Biochemist: The target is the UPF0310 protein PGRAT_31860.

Target sequence: MSEHSRFWIGVVSASHVKRGMLGGFAQLNHGKAAPLRRMSRGDWLIYYSPRTDLAKGTPLQAFTAIGQVADSRVYTYQMSESFVPFRRNISYIPCREVKIANLLDQLSFTRGNPNWGYSFRYGHFEIGREDFLTIAGSMLGAISR

Starting minibinder: SEAKTFRVGFLLWKNNPAMDAEKVPVFLKNVGGISDRKIKKFQDFLREMQKKPGISDEEFEKALEKKKKEVLKMN

Every structure and binding effect here is a computed prediction rather than a measurement.

Which way does binding move with F60→L in the binder?

Structural biologist: Upward: predicted binding improves, and this mutant becomes the current lead. F60, in the binder's fourth helix, has no lasting contact with the target, whereas leucine rests against I143 in a target loop. The smaller, more flexible side chain probably fits that hydrophobic neighbor more easily than the ring does.

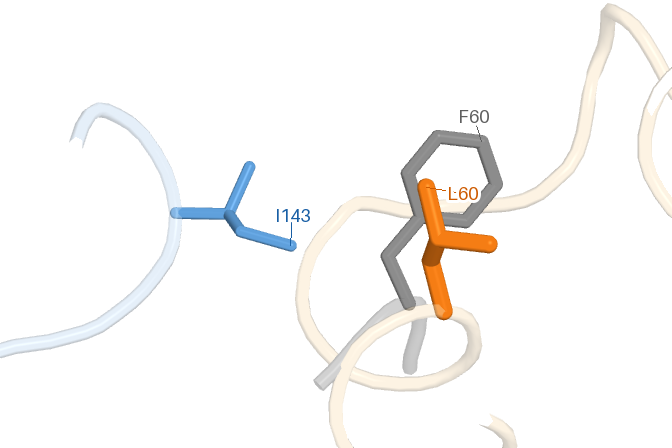
Binder substitution F60→L beside target I143, with the old side chain gray, the new one orange and the target's residues blue. Each close-up shows one of several predicted models, with close polar atoms joined by dashes; some don't hold up in repeat predictions, and the text doesn't count them.

Biochemist: How does N30→F with D57→F compare with the current lead?

Structural biologist: It probably underperforms. In the binder's second helix, F30 keeps asparagine's contact with target E3 and its backbone hydrogen bond to target S5. In the fourth helix, position 57 trades target I143 for R145. Both rings end up beside charged residues, which may be poor company for them, though neither substitution can be blamed separately.

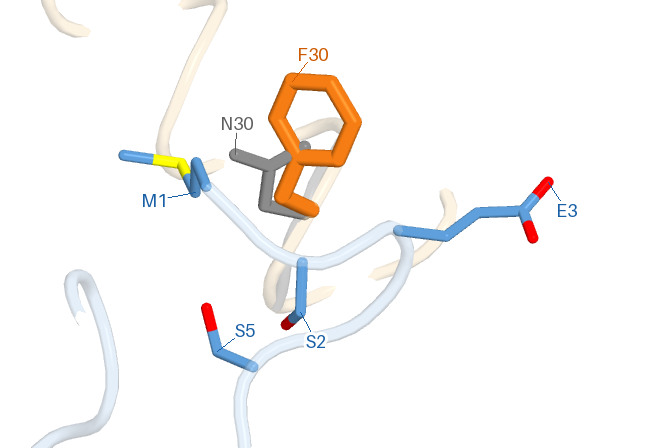
Binder substitution N30→F with target M1, S2, E3 and S5.

Biochemist: What happens to affinity when L11→W and E61→H are introduced?

Structural biologist: Predicted affinity falls. L11, in the binder's first helix, lies across target G137, L140 and G141, and tryptophan loses G137. Glycines let a neighboring helix come close, so leucine may fit better than a broad ring. In the fourth helix, H61 also gives up glutamate's faint contact with target I143.

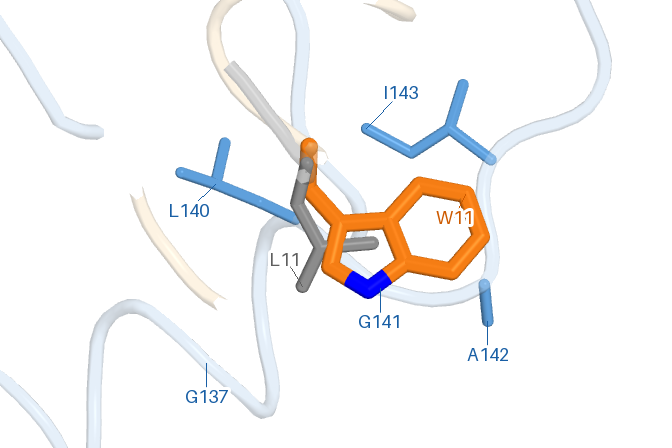
Binder substitution L11→W with target G137 and L140 through I143.

Biochemist: Does N16→L with G32→Q strengthen binding?

Structural biologist: No, modelled binding stays about the same, and the lead is unchanged. Both positions are in binder loops. L16 meets target I93 and P94 just as asparagine does. Q32 leans on target R129 and hydrogen-bonds to it, where glycine only grazes it, but binder F27 loses target F132. The gain and loss may cancel.

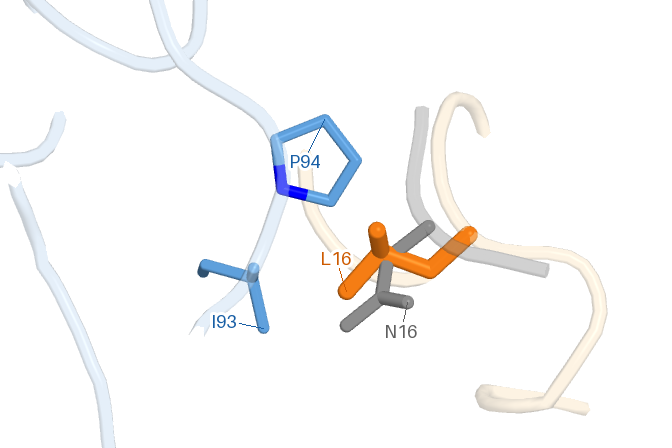
Binder substitution N16→L beside target I93 and P94.

Biochemist: Tell me if L12→F with G32→K compromises binding.

Structural biologist: Yes, severely, in the prediction. Binder L12, in the first helix, sits against target W44 and L140, and phenylalanine keeps both while adding I93. K32 meets target H4 in place of glycine's light touch on R129, and binder N30 gains contacts with target S5. These contacts don't explain the drop. The ring might crowd its site, but the lysine could also be responsible.

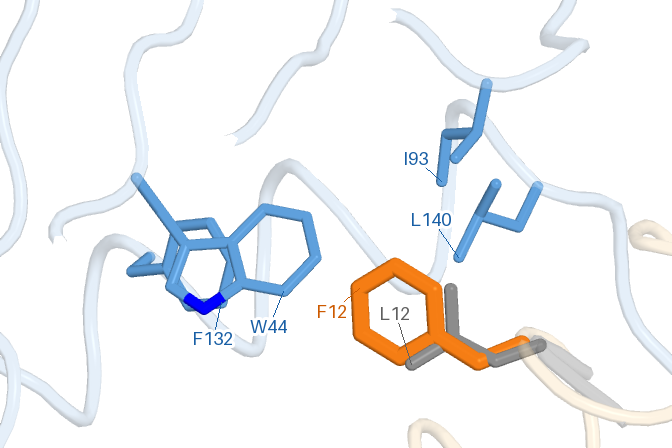
Binder substitution L12→F among target W44, I93, F132 and L140.

Biochemist: For N30→Q with E61→D, what is the direction of any change?

Structural biologist: No real shift is predicted, so neither is kept. Q30 exchanges contact with target E3 for a backbone hydrogen bond to H4, and D61 loses a marginal contact with target I143. The backbone pairing of binder position 30 with target S5 survives, which may be why another polar side chain is tolerated.

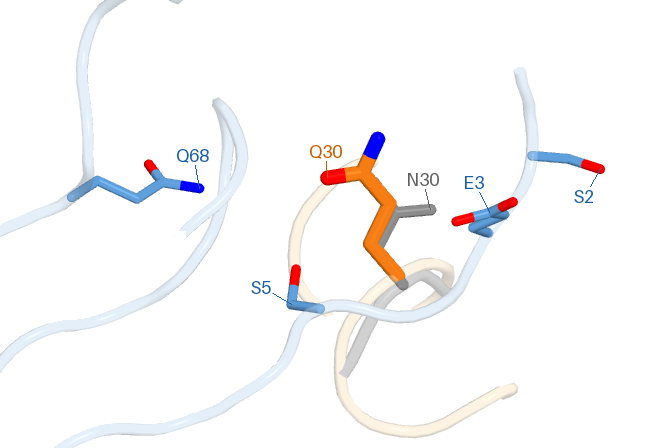
Binder substitution N30→Q with target S2, E3, S5 and Q68.

Biochemist: Evaluate F27→I with G32→D against the current lead.

Structural biologist: It probably underperforms by a wide margin. F27, in the binder's second helix, spans target W44 and F132, while isoleucine reaches only W44. D32 forms a salt bridge with target R129, which glycine hardly touches. My inference is that the bridge cannot make up for lost aromatic packing, although the two effects aren't separated.

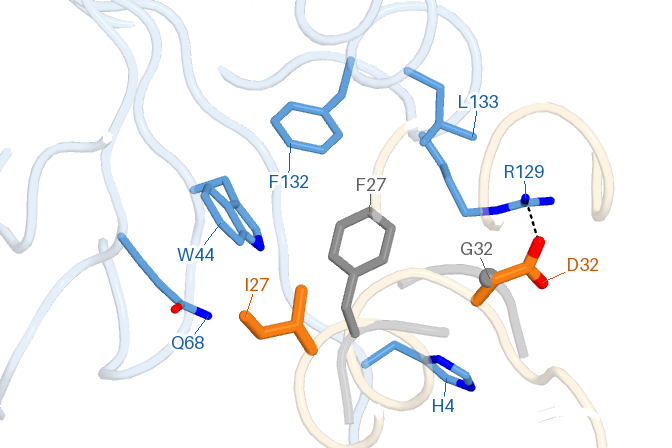
Binder substitutions F27→I and G32→D with target residues including W44, R129 and F132.

Biochemist: What do L11→Y and N30→D do to affinity?

Structural biologist: Computed affinity holds steady, and the lead stands. Y11 keeps target L140 and G141 and swaps G137 for A142. D30 replaces asparagine's contacts with a set of hydrogen bonds to target H4 and S5, while binder L12 picks up target I93. Both substitutions could be neutral, or one could offset the other.

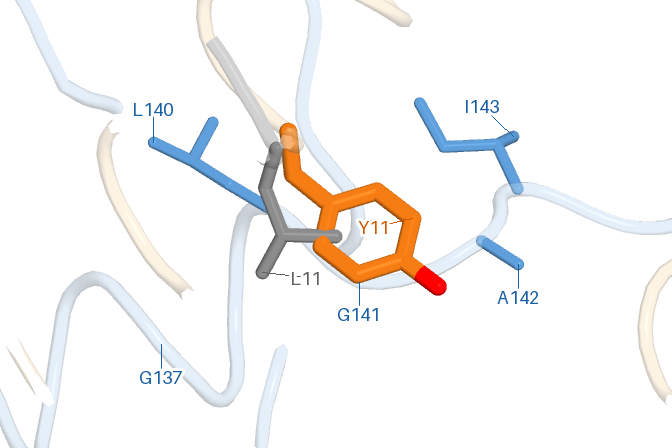
Binder substitution L11→Y with target G137 and L140 through I143.

Biochemist: Does V31→D strengthen binding?

Structural biologist: No, predicted binding gets far weaker. V31, in the binder's second helix, nestles against target F7, R129 and F132. Aspartate forms a salt bridge with R129 but loses both aromatic partners, and binder N16 loses target P94. New hydrogen bonds from binder T5 and N30 don't rescue it. Stripping water from a charge beside those rings is probably too costly.

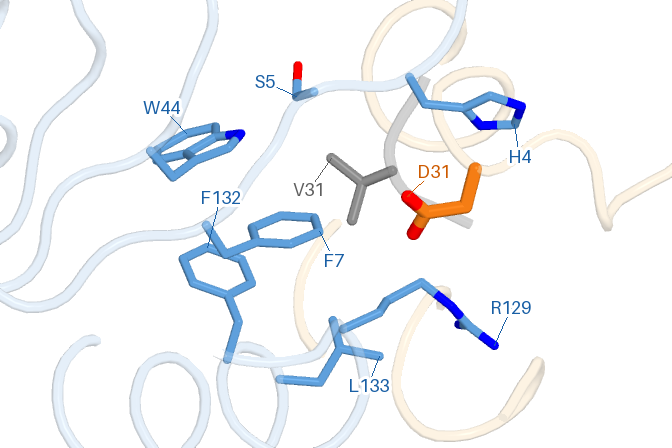
Binder substitution V31→D with target residues including F7, R129 and F132.

Biochemist: Is binding compromised by K4→E with K14→E?

Structural biologist: Yes, it is expected to suffer. Both sit in the binder's first helix. K4 makes a salt bridge to target E130, hydrogen-bonds to T134 and lies along L133, and glutamate keeps only L133. E14 retains target I143 and adds S144, including a hydrogen bond to its backbone. Repulsion from target E130 is a plausible cause, but losing K14 may matter too.

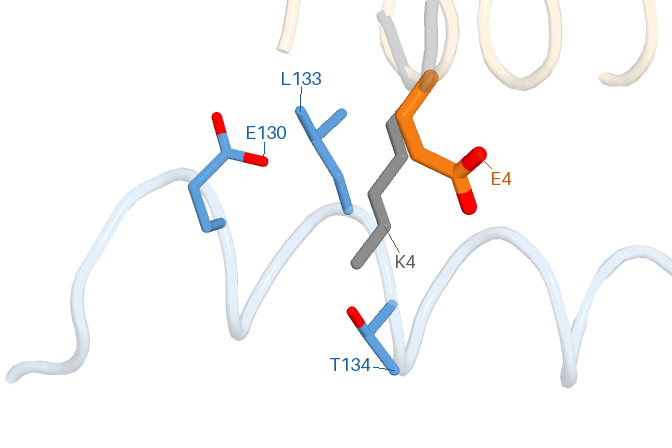
Binder substitution K4→E with target E130, L133 and T134.

Biochemist: Which way does binding go with V8→Y?

Structural biologist: Sharply downward, by the prediction. V8, in the binder's first helix, fits against L133 and A136 on a target helix. The tyrosine mutant has no reliably modelled arrangement, so I can't describe its contacts. A large ring probably lacks room where the helices approach so closely.

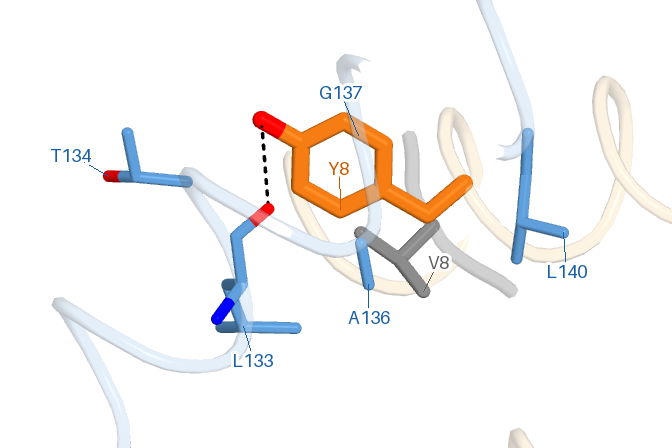
Binder substitution V8→Y with target L133, T134, A136, G137 and L140.

Biochemist: How does N15→R with N16→S fare against the current lead?

Structural biologist: It probably outperforms it, and both substitutions join L60 in the lead. N15, in the binder's first helix, hydrogen-bonds to the backbone of target L140. Arginine bonds instead to the backbone of target P94 and lies against C95 and L140, so its length seems to provide both reach and packing. S16 keeps target I93 but releases P94, and binder L12 gains I93. The credit belongs to the pair.

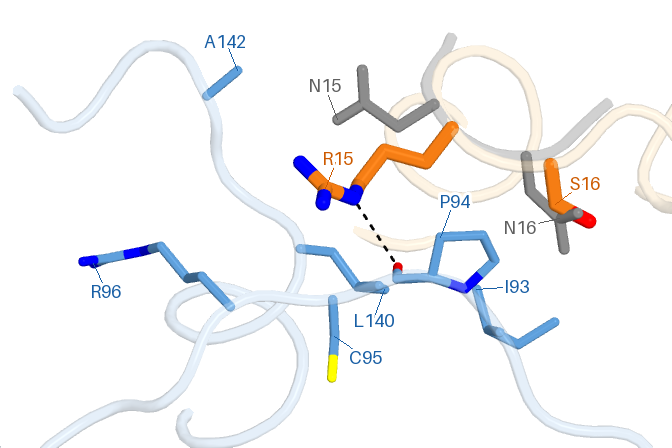
Binder substitutions N15→R and N16→S with target I93 through R96, L140 and A142.

Biochemist: What happens to affinity with S1→T and L11→Y?

Structural biologist: Modelled affinity falls. At the binder's N-terminus, threonine hydrogen-bonds to target E130 in place of serine's backbone bond. Y11 adds target A142 to L140 and G141. Despite other gains, binder N30 loses its backbone pairing with target S5. Since tyrosine is tolerated alongside D30, the cost may come from threonine or from tyrosine's different context.

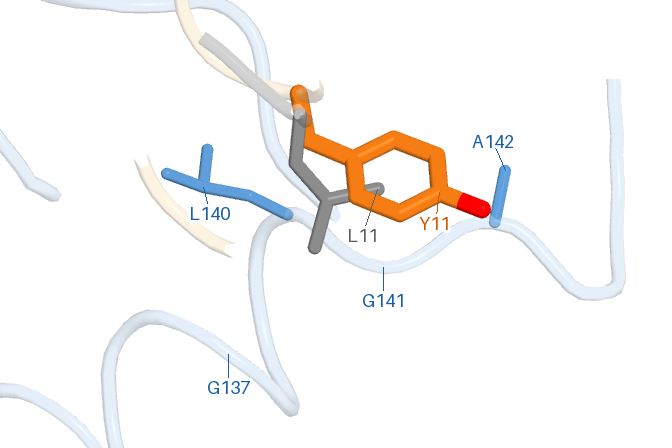
Binder substitution L11→Y with target G137, L140, G141 and A142.

Biochemist: Does V8→M make binding stronger?

Structural biologist: No, computed binding weakens. Methionine keeps valine's partners, target L133 and A136, and extends to W44, F132 and L140. But neighboring contacts rearrange: binder L11 trades target G141 for I143, and binder R15 loses target P94 and C95 while bonding to the L140 backbone. As with tyrosine, extra bulk may disturb how the first helix sits.

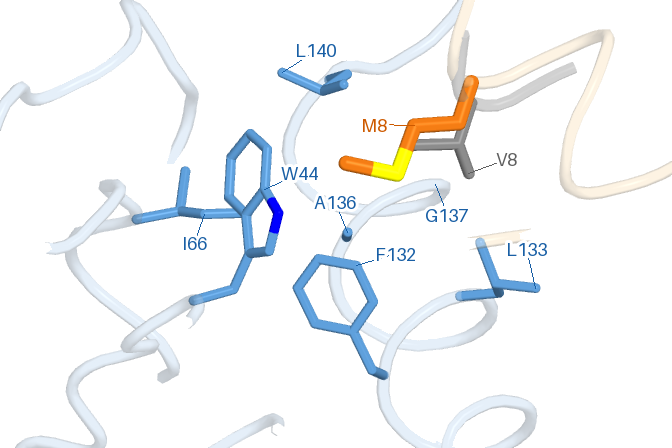
Binder substitution V8→M with target residues including W44, F132, L133, A136 and L140.

Biochemist: Tell me whether V31→I with L64→F compromises binding.

Structural biologist: It doesn't; predicted binding strengthens, and both enter the current lead. In the preceding lead, binder V31 touches only target F7. Isoleucine also reaches R129, F132 and L133, and its backbone hydrogen-bonds to R129. Binder L11 regains target G137 too. Fuller hydrophobic packing is the likely reason. Position 64, in the fourth helix, has no persistent target contact either way, but could help indirectly.

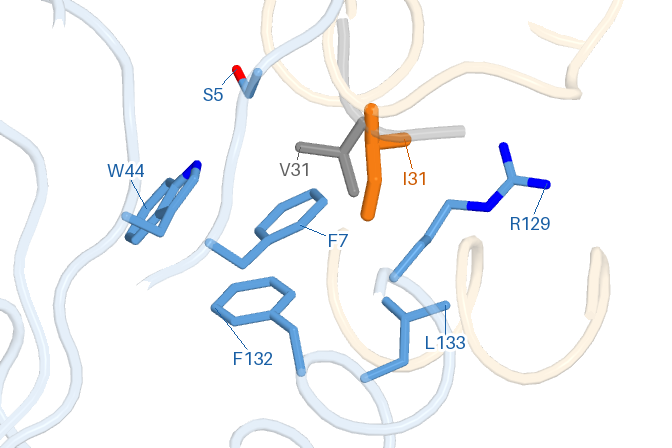
Binder substitution V31→I with target residues including F7, R129, F132 and L133.

Biochemist: In which direction do L12→E and M19→I move binding?

Structural biologist: Downward: predicted binding deteriorates greatly. Binder L12 is seated against target W44, I93 and L140, whereas glutamate only brushes the last two. Loop position 19 loses a slight contact with I93. Binder S16, F27 and I31 each lose packing too, although N30 gains hydrogen bonds. A charge in this hydrophobic patch probably unsettles the wider interface, but I19 may contribute.

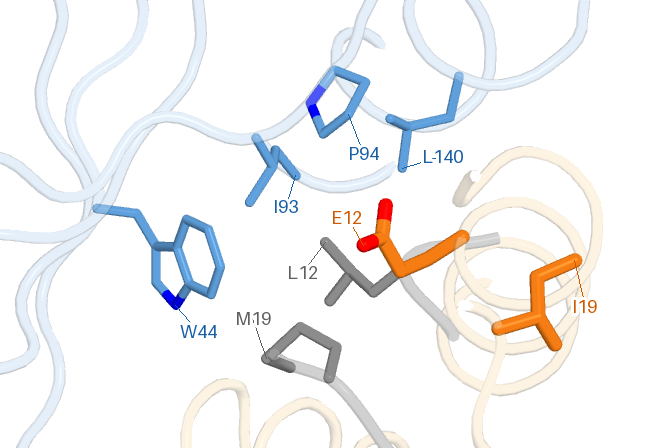
Binder substitutions L12→E and M19→I with target W44, I93, P94 and L140.

Biochemist: Weigh S1→G against the current lead.

Structural biologist: It probably matches the lead, so serine stays. Both residues hydrogen-bond to target E130 through their backbone, which suggests the serine side chain is dispensable. Binder R7 gains a contact with target G137, with no evident benefit.

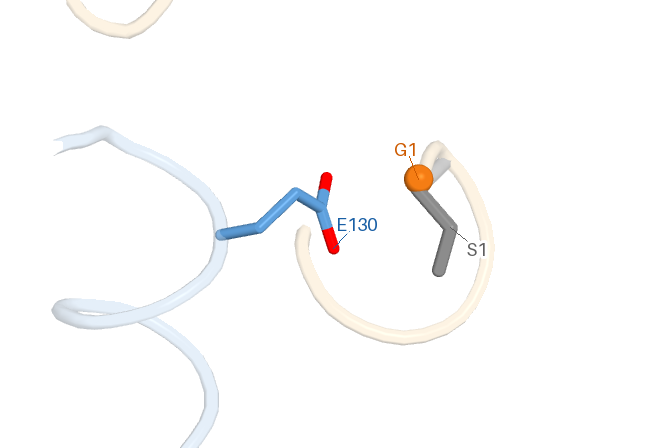
Binder substitution S1→G beside target E130.

Biochemist: What does K14→A do to affinity?

Structural biologist: Predicted affinity falls. Binder K14 has no stable target contact in this lead, while alanine touches target I143 and R145. Other contacts appear, but binder L11 loses target G137 and binder R15 loses target C95. The contacts give no clear explanation; lysine may help through longer-range electrostatics or helix positioning.

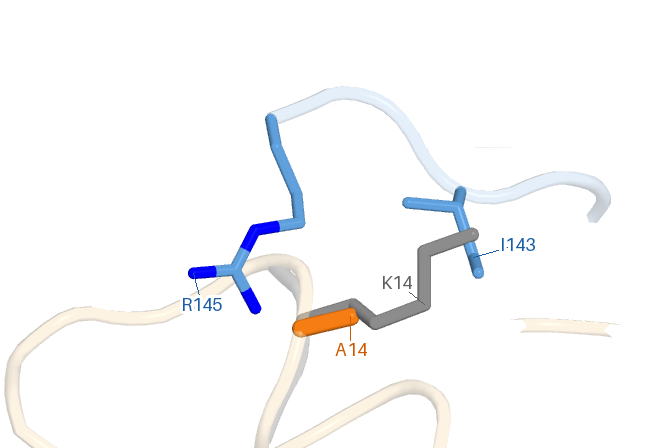
Binder substitution K14→A beside target I143 and R145.

Biochemist: Which design ranks highest overall?

Structural biologist: The one carrying N15→R, N16→S, V31→I, F60→L and L64→F. It is predicted to bind far better than the starting design, with a confidently modelled interface.

Its sequence is: SEAKTFRVGFLLWKRSPAMDAEKVPVFLKNIGGISDRKIKKFQDFLREMQKKPGISDEELEKAFEKKKKEVLKMN

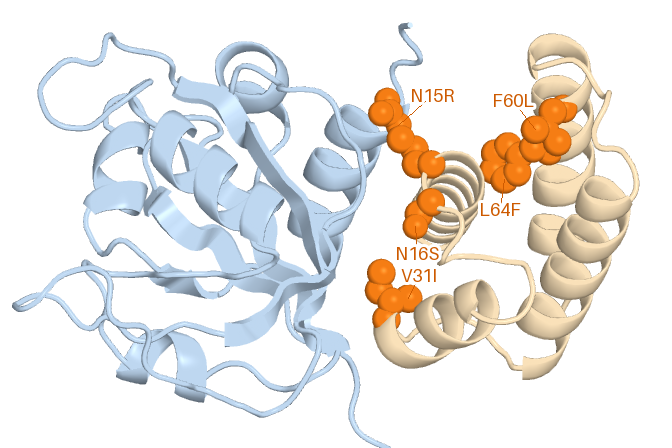
The whole final complex, with the target pale blue, the binder pale orange and side chains that differ from the start as orange spheres.

Biochemist: What does this target want from a binder?

Structural biologist: The predictions favor a closely fitted hydrophobic face on the binder's first two helices. That means a small valine at 8 against target L133 and A136, leucine at 11 over target G137, L140 and G141, and leucine at 12 against target W44, I93 and L140. They also favor phenylalanine at 27 spanning target W44 and F132, and a branched hydrophobic residue at 31 beside target F7, with isoleucine in the best design.

Around that face, they favor binder K4 pairing with target E130, lysine retained at 14, and R15 with S16 along the target loop from I93 to C95. Leucine is preferred to phenylalanine at binder position 60, though its target contact doesn't persist in the final model. Binder positions 1 and 30 bond mainly through the backbone and tolerate some change.

The predictions argue against extra bulk at binder position 8 and an acidic residue at 31. From paired substitutions, they also caution against glutamate at 4 or 12, a ring at 12, and losing the ring at 27. Added contacts, even salt bridges, don't appear to repay a disrupted hydrophobic fit.